The target is the polymerase beta nucleotidyltransferase domain-containing protein from Eubacteriales, and the binder is a 75-residue minibinder.

Target sequence: MGGAKVVKIKEKLYDLKWQKIQAFLPILLETLPLEIGLYGSLARGDFKASSDIDLYVLYEEMPKGTQKGEIYEEAYDRGIDLLISSYKAFYETDSVFCKNVLRDRKIIWKK

Starting binder sequence: SLEELMEEVKEIFEEIEEAFDKRFEAIMNMPSNGDEEENERLEREYKKLNREWARFWLAYKARMEELERLKRRSR

Folding the sequences together gives this model.
């Protein structure tokens, strides 16, 4: 009985977090990324209302200076924890951190 | 001059950005050893570093905007 009510609450929480992501996506796409995805609890489906919104974005070449600052500012203002990496480092480097992200990730946009 | 001060602030920003980049790189290049607890710690460190960088960027931006306003009033 409580299971169905919990599922509906969780769907509403996901939709609220998704709305924040959708508002951010156009800003990210202007930076010419190769891939954007979810990781962490949102990607796994075990998120709570207090959970971070964990996104990653991959570039051929890392942004720098003002462009980089503006990307982080927009994510920060929206409560989004943004992981920025190159495509090569994310997929081709044997990194403990990146392997855990890849285990859970869900691609939401790809060039 | 205000122009000279703005250039000095920009040079400091670039040095600090490079220091942040090295810290990010160290986390991202940690070799795999299969330890789940270590990975959770690295993720927390990455997120903390992200927030430090965002706060630093905001402070830099605010400083440059203030100096630009002063420069326009003094011409």
């Amino acid at each position: 009985m409580g299971g169905a009510k919990v599922v509906k609450i969780k769907e509403k929480l996901y939709d609220l977090k998704w709305q924040k992501i959708q508002a951010f996506l156009p800003i990210l796409l202007e930076t010419l990324p190769l891939e954007i995805g979810l990781y962490g609890s949102l990607a796994r489906g075990d998120f709570k209302a207090s959970s971070d919104i964990d996104l990653y974005v991959l570039y051929e070449e890392m942004p720098k200076g003002t462009q980089k600052g503006e990307i982080y500012e927009e994510a920060y203002d929206r409560g989004i924890d943004l992981l920025i990496s190159s495509y090569k480092a994310f997929y081709e480097t044997d990194s403990v951190f990146c392997k855990n992200v890849l285990r859970d990730r869900k691609i939401i946009w790809k060039k | 001059s205000l122009e000279e001060l703005m250039e000095e602030v920009k040079e400091i920003f670039e040095e600090i950005e490079e220091a942040f980049d090295k810290r990010f790189e160290a986390i991202m290049n940690m070799p795999s050893n299969g330890d789940e607890e270590e990975n959770e710690r690295l993720e927390r460190e990455y997120k903390k570093l992200n927030r430090e960088w965002a706060r630093f960027w905001l402070a830099y931006k605010a400083r440059m905007e203030e100096l630009e306003r002063l420069k326009r009033r003094s011409r």

Every structure here is modelled, and every change in binding is a prediction, not a laboratory measurement.

What happens when two neighbours on the binder's helix 2 change together, as E43G/K47L? The variant is a poorer predicted binder, so the template stays as it is. In the template, the binder's K47 forms salt bridges with the target's D52 and D54 and packs on D81, while E43 packs on F97 but sits close to D54, a like charge. The variant has no reliably modelled placement, so its new contacts can't be read. One likely factor is that leucine has no charge to offer the aspartates, though the pair doesn't show how much each mutation matters.

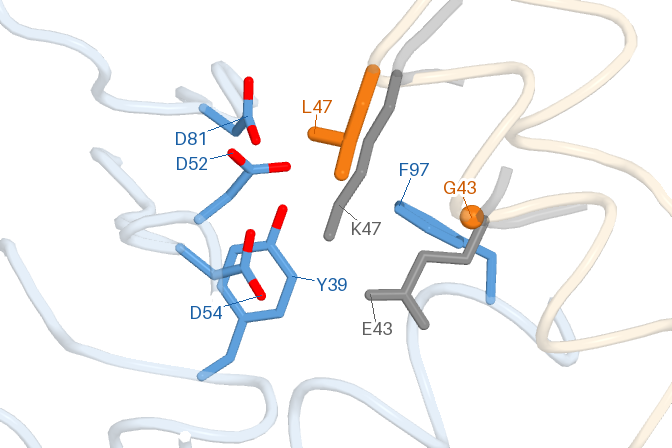
Close-up of E43G/K47L, with the old side chains in gray, the new ones in orange and the target's Y39, D52, D54, D81 and F97 in blue. Here and below, any dashes link polar atoms that lie close in one sampled model; the text goes by what most predictions agree on, which may be fewer bonds.

Does trimming a leucine on helix 2 matter, as in L42V? Predicted binding is about the same, and the mutation isn't carried forward. The binder's L42 has no steady contact with the target, whereas V42 packs on the target's V96. Elsewhere, the binder's Y46 loses its hydrogen bond to the backbone of I84. A small nonpolar contact gained and a polar one lost may roughly cancel.

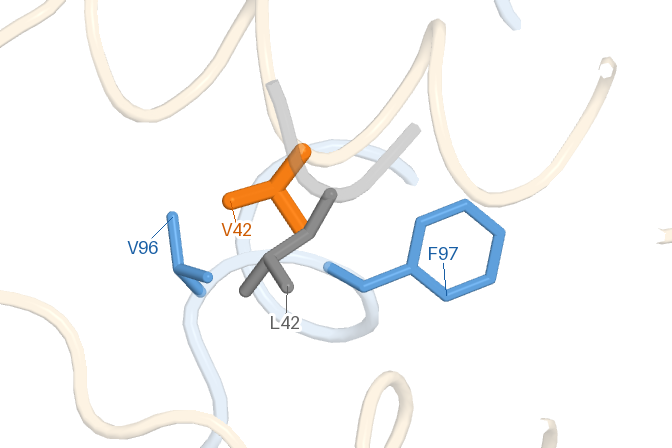
Close-up of L42V, with the target's V96 and F97.

What if histidine replaces two residues far apart on helix 2, N39H/K61H? This variant ranks lower, and the template is unchanged. The binder's N39 packs on the target's V96 and N100 and hydrogen-bonds to the backbone of F97; K61 packs on E73 and pairs with it in a salt bridge. No dependable arrangement emerges for the variant, so the replacements' contacts are unknown. Histidine is a less dependable positive charge than lysine, which may weaken the pairing with E73, but the two mutations can't be separated.

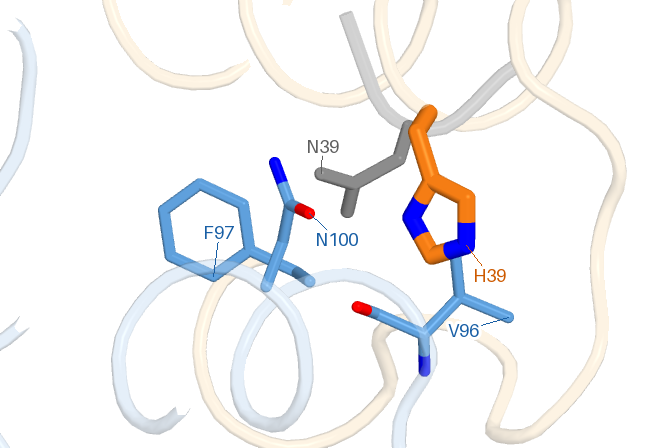
Close-up of N39H, with the variant laid onto the earlier design's pose and the target's V96, F97 and N100 drawn.

Can a mutation in the loop between the helices combine with one at the start of helix 2, as M30V/N39E? The modelled interaction is essentially level with the template's, and neither mutation is kept. V30 retains the backbone-to-backbone hydrogen bond that M30 makes with the target's V96. E39 still packs on V96, but loses N39's packing on N100 and its hydrogen bond to the backbone of F97. The binder's M28, Y46 and K47 also each lose a contact, with L83, the backbone of I84 and D81 respectively. Asparagine's uncharged polar group may suit this spot better than a full negative charge.

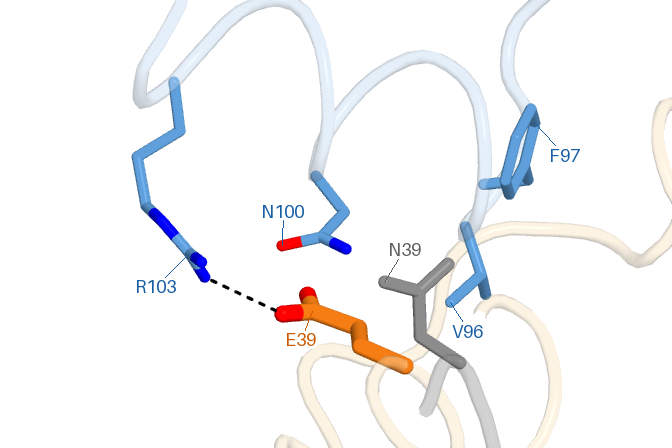
Close-up of N39E, with the target's V96, F97, N100 and R103.

And M30V by itself, with N39 left alone? The modelled interaction gets stronger, and V30 joins the template. The backbone hydrogen bond to the target's V96 remains, and the new side chain now packs on V96 too. The binder's S32 gains a hydrogen bond to K99. The same three contacts by M28, Y46 and K47 are lost as in the previous variant, so those losses don't prevent an improvement. The likely benefit is one compact nonpolar side chain meeting another. Since adding N39E to this mutation brings no gain, E39 probably costs something.

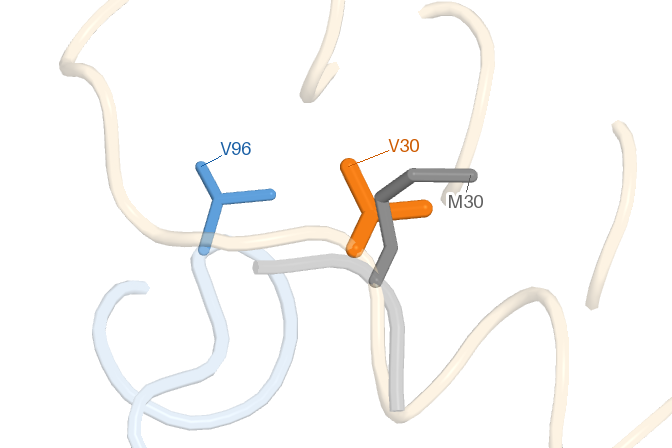
Close-up of M30V, with the target's V96.

Midway along helix 2, what does swapping an acid for a nonpolar side chain do, in E43L? Predicted binding is about the same, so E43 stays for now. L43 keeps the packing on the target's F97 and removes the negative charge near D54. The binder's W57 gains packing on E73, but S32 loses its hydrogen bond to K99. Removing a like charge ought to help, yet the contacts don't clearly show why no overall gain appears.

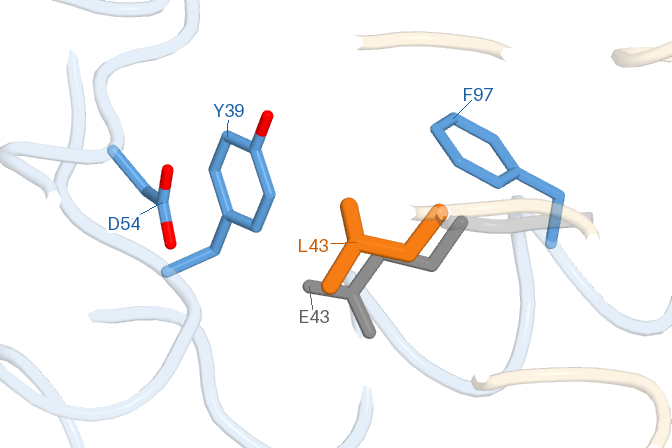
Close-up of E43L, with the target's Y39, D54 and F97.

Would a larger aromatic ring do the job near the start of helix 1, in F13W? The variant is a poorer predicted binder, and F13 remains. In the template, this phenylalanine packs on the target's G65. The model gives no trustworthy placement for the variant, so W13's own contacts are uncertain. Tryptophan's extra size may be hard to accommodate here.

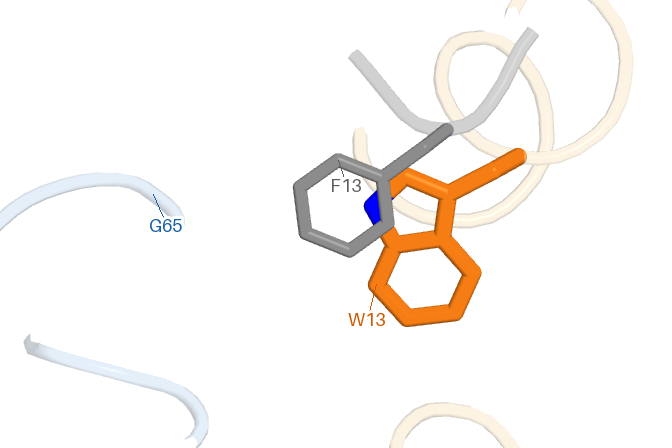
Close-up of F13W, with the target's G65.

What of a paired change, I27L on helix 1 with N50A on helix 2? The variant ranks higher, and both mutations enter the template. L27, like I27 before it, makes only marginal contact with the target, now near F97. A50 keeps the packing on Y72 but gives up N50's hydrogen bond to the backbone of L82. Elsewhere, the binder's K47 regains packing on D81 and W57 packs on E73, while E17 loses a salt bridge with K68, S32 its hydrogen bond to K99 and K61 its packing on E73. This mixed ledger doesn't explain the gain, and neither mutation can claim it alone.

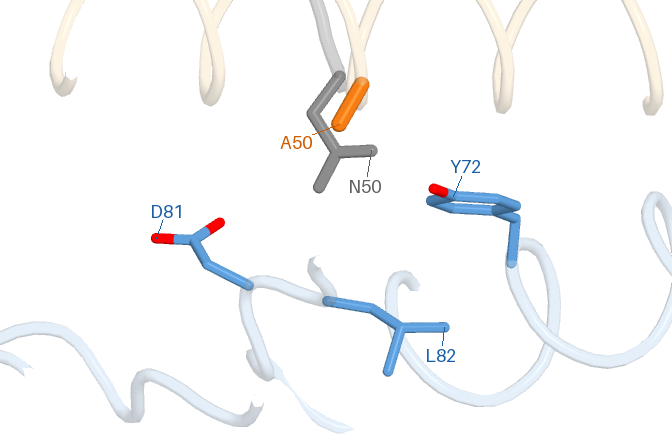
Close-up of N50A, with the target's Y72, D81 and L82.

How does tyrosine fare at two aromatic positions, F24Y on helix 1 and W57Y on helix 2? Predicted binding is stronger, and both tyrosines are carried forward. F24 makes only slight contact with the target's Y72; Y24 packs on M62 and hydrogen-bonds to the backbone of I84. Y57 keeps W57's packing on T66, G69 and E73, adds packing on E70, and exchanges hydrogen bonds to E73 and the backbone of G69 for one to E70. The binder's E17 also packs on K68 and forms a salt bridge with it, and Y46 hydrogen-bonds to Y72. Tyrosine pairs an aromatic ring with a polar group, which may suit this mixed surface, but the gain belongs to the pair.

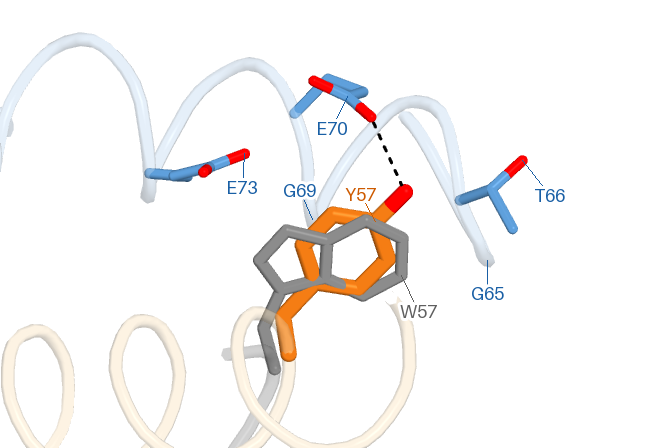
Close-up of W57Y, with the target's G65, T66, G69, E70 and E73.

Back at the start of helix 1, what does a small acid do in F13D? The modelled interaction gets weaker, so F13 stays. D13 gains a hydrogen bond to the backbone of the target's T66 but loses the packing on G65. The binder's F20 gains packing on Y72, and Y24 turns from the backbone of I84 to S85. Meanwhile M28 loses its backbone hydrogen bond to S95, and S32 its packing on V96. The new polar contact apparently doesn't repay the loss of a nonpolar ring.

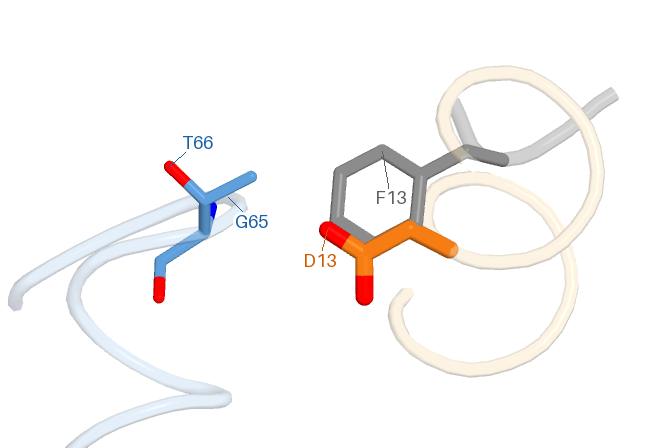
Close-up of F13D, with the target's G65 and T66.

What if K47, on helix 2, becomes a branched nonpolar residue, K47I? The variant is a far poorer predicted binder, and the lysine stays. K47 forms salt bridges with the target's D52, D54 and D81 and packs on D81. I47 retains only the packing. The likely reason is charge: three aspartates lose their positive partner.

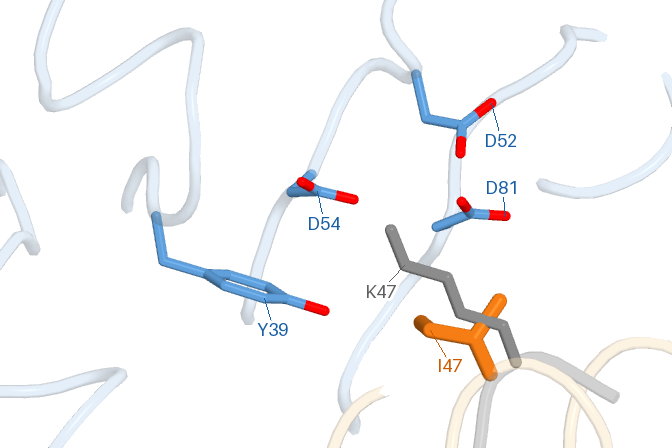
Close-up of K47I, with the target's Y39, D52, D54 and D81.

Further along helix 2, what comes of replacing a nonpolar residue with a positively charged one, L58R? Predicted binding is stronger, and R58 becomes part of the template. L58 packs on the target's E73 and Y76. R58 keeps the E73 packing, gives up Y76, and gains salt bridges with E73 and D77. Its positive charge probably suits these two acids.

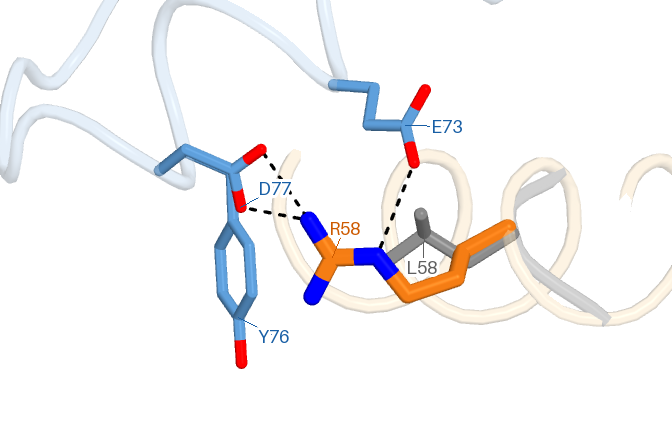
Close-up of L58R, with the target's E73, Y76 and D77.

What happens when helix 1 loses an acid and helix 2 gains one, in E17G/Y57E? This variant ranks far lower, and neither mutation is kept. The template's E17 hydrogen-bonds to the backbone of the target's G65, packs on K68 and forms a salt bridge with it; G17 has no steady contact. E57 still packs on G69, E70 and E73, but loses T66 and the hydrogen bond to E70, and its charge now sits near two like charges. The binder's L27 and A54 gain packing, on F97 and E73, while M28 loses its backbone hydrogen bond to S95 and N39 its contacts with N100. Both mutations put charge at odds with the target, a plausible cause, though their shares are unknown.

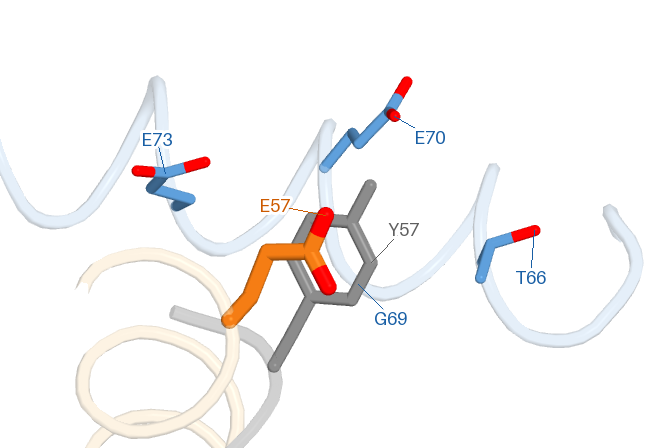
Close-up of Y57E, with the target's T66, G69, E70 and E73.

What does E43L do when tried again on this updated template? The modelled interaction gets stronger this time, and L43 is carried forward. As before, L43 keeps the packing on the target's F97 and takes a negative charge away from D54. Around it, the binder's L27 now packs on F97, and Y24 packs on S85 and hydrogen-bonds to it instead of the backbone of I84. M28 loses its packing on L83 and its backbone hydrogen bond to S95. Relief from like charge may contribute, but the earlier level result suggests that the benefit depends on the surrounding residues.

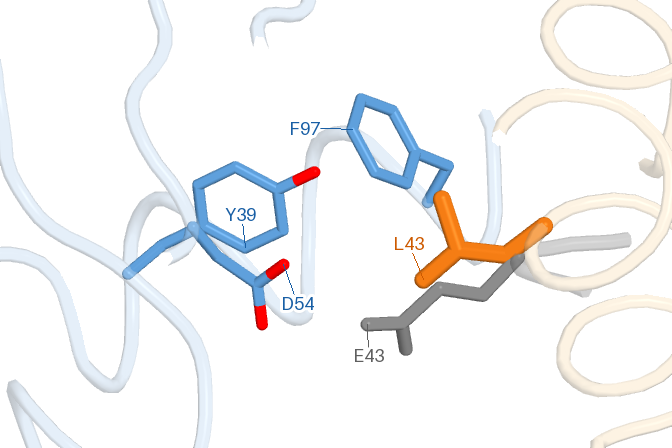
Close-up of E43L on the updated template, with the target's Y39, D54 and F97.

How about M28L, near the end of helix 1, joined with N39P on helix 2? Predicted binding is far weaker, and the template keeps both original residues. M28 packs on the target's A89, T93 and C98; L28 packs on F97 instead and gains a backbone hydrogen bond to S95. P39 packs on V96 and N100 but loses N39's hydrogen bond to the backbone of F97. The binder's Y46 and K47 gain contacts with F97, the backbone of I84 and D81, while F20, Y24 and L27 lose packing on Y72, S85 and F97. Proline's nonpolar side chain can't replace asparagine's hydrogen bond, but the size of the drop can't be assigned to either mutation.

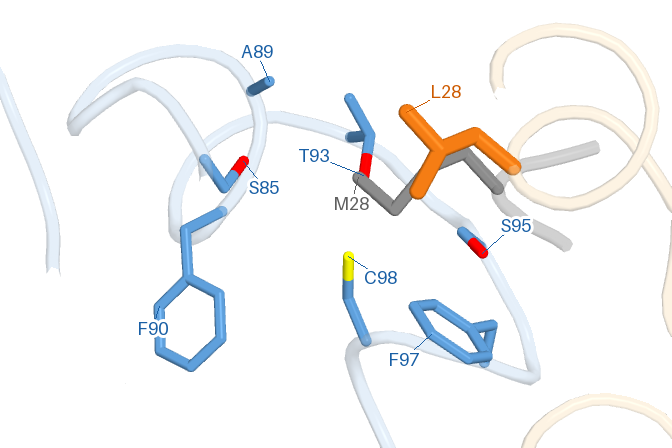
Close-up of M28L, with the target's S85, A89, F90, T93, S95, F97 and C98.

On helix 1, does L27 need its bulk, or will L27A serve? The variant is a poorer predicted binder, and L27 stays. L27 packs on the target's F97, while A27 only grazes S95 and F97. The binder's N39 also loses its hydrogen bond to the backbone of F97. Alanine is probably too small to cover this aromatic residue.

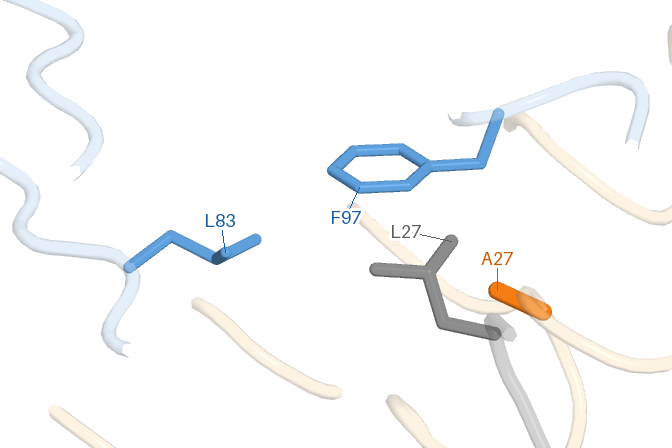
Close-up of L27A, with the target's L83 and F97.

Can proline stand in for arginine on helix 2, in R58P? The variant ranks lower, so R58 remains. P58 still packs on the target's E73, but the salt bridges with E73 and D77 disappear. The binder's Y57 exchanges its hydrogen bond to E70 for one to the backbone of T66. Loss of the positive charge is the likeliest explanation, in line with the gain when R58 first arrives.

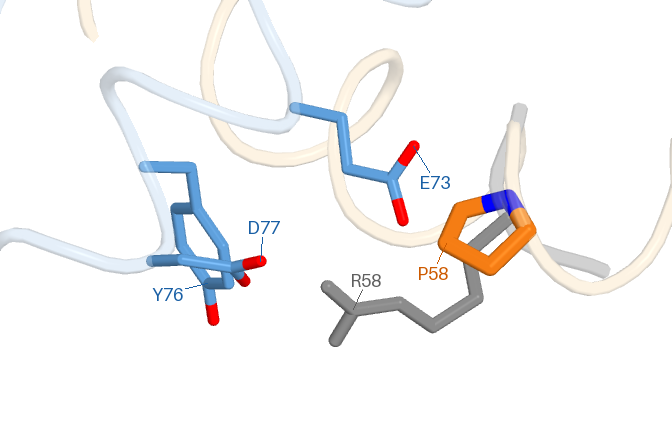
Close-up of R58P, with the target's E73, Y76 and D77.

Finally, what does a larger ring on helix 1 do alongside an acid in the loop, L27F/S32D? Predicted binding is weaker, and neither mutation is adopted. F27 makes only passing contact with the target's F97, where L27 packs. S32 packs on D94 and S95, hydrogen-bonds to D94 through both side chain and backbone, and makes a backbone hydrogen bond to K99; D32 has only packing on V96. The binder's M28 gains a backbone hydrogen bond to S95 but loses packing on T93, and N39 loses its hydrogen bond to the backbone of F97. A negative charge is probably unwelcome beside D94, though the pair leaves each mutation's share open.

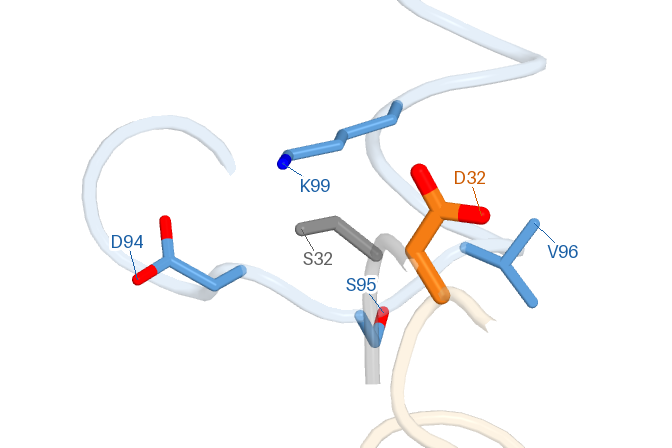
Close-up of S32D, with the target's D94, S95, V96 and K99.

The best design is therefore the template that gained L43 on the second attempt. It carries F24Y, I27L, M30V, E43L, N50A, W57Y and L58R, and its predicted binding is far stronger than the starting design's.

Final binder sequence: SLEELMEEVKEIFEEIEEAFDKRYEALMNVPSNGDEEENERLLREYKKLAREWARFYRAYKARMEELERLKRRSR

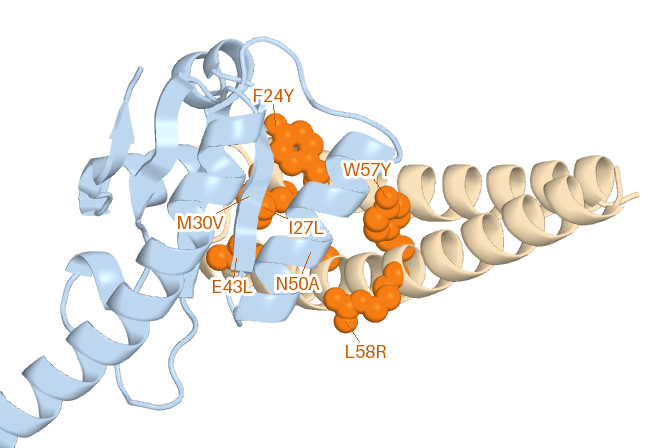
The whole final complex, with the target in pale blue, the binder in pale orange and the side chains that differ from the start as orange spheres.

What, then, does this target want from a binder? The predictions favor matching its charges first. Its acids, D52, D54, D81, E70, E73 and D77, call for positive side chains: K47 is the clearest case, R58 beats both leucine and proline, and R51 and K61 make similar salt bridges in the final model. The target's K68 calls for the opposite, supplied by the binder's E17 and D21.

Nonpolar contacts need the right size. At position 13, phenylalanine outranks both tryptophan and aspartate. V30 suits the target's V96, and L27 covers F97 better than alanine does. L43 also packs on F97, although its benefit appears only in the later template. Y24 and Y57 combine ring and polar contacts, but they arrive together, so their separate worth is unknown.

N39 looks worth keeping: glutamate there appears to cancel the gain from V30, and the histidine and proline variants also fare worse, though each carries a second mutation. M28 and S32 are sensible to retain, on less certain evidence, since their replacements are tested only in pairs.

What the predictions advise against is removing the positive charge at 47 or 58, shrinking L27, or exchanging F13 for a bulkier ring or a small acid. Adding negative charge near the target's acids also looks risky, as the variants with E57 and D32 suggest without proving it.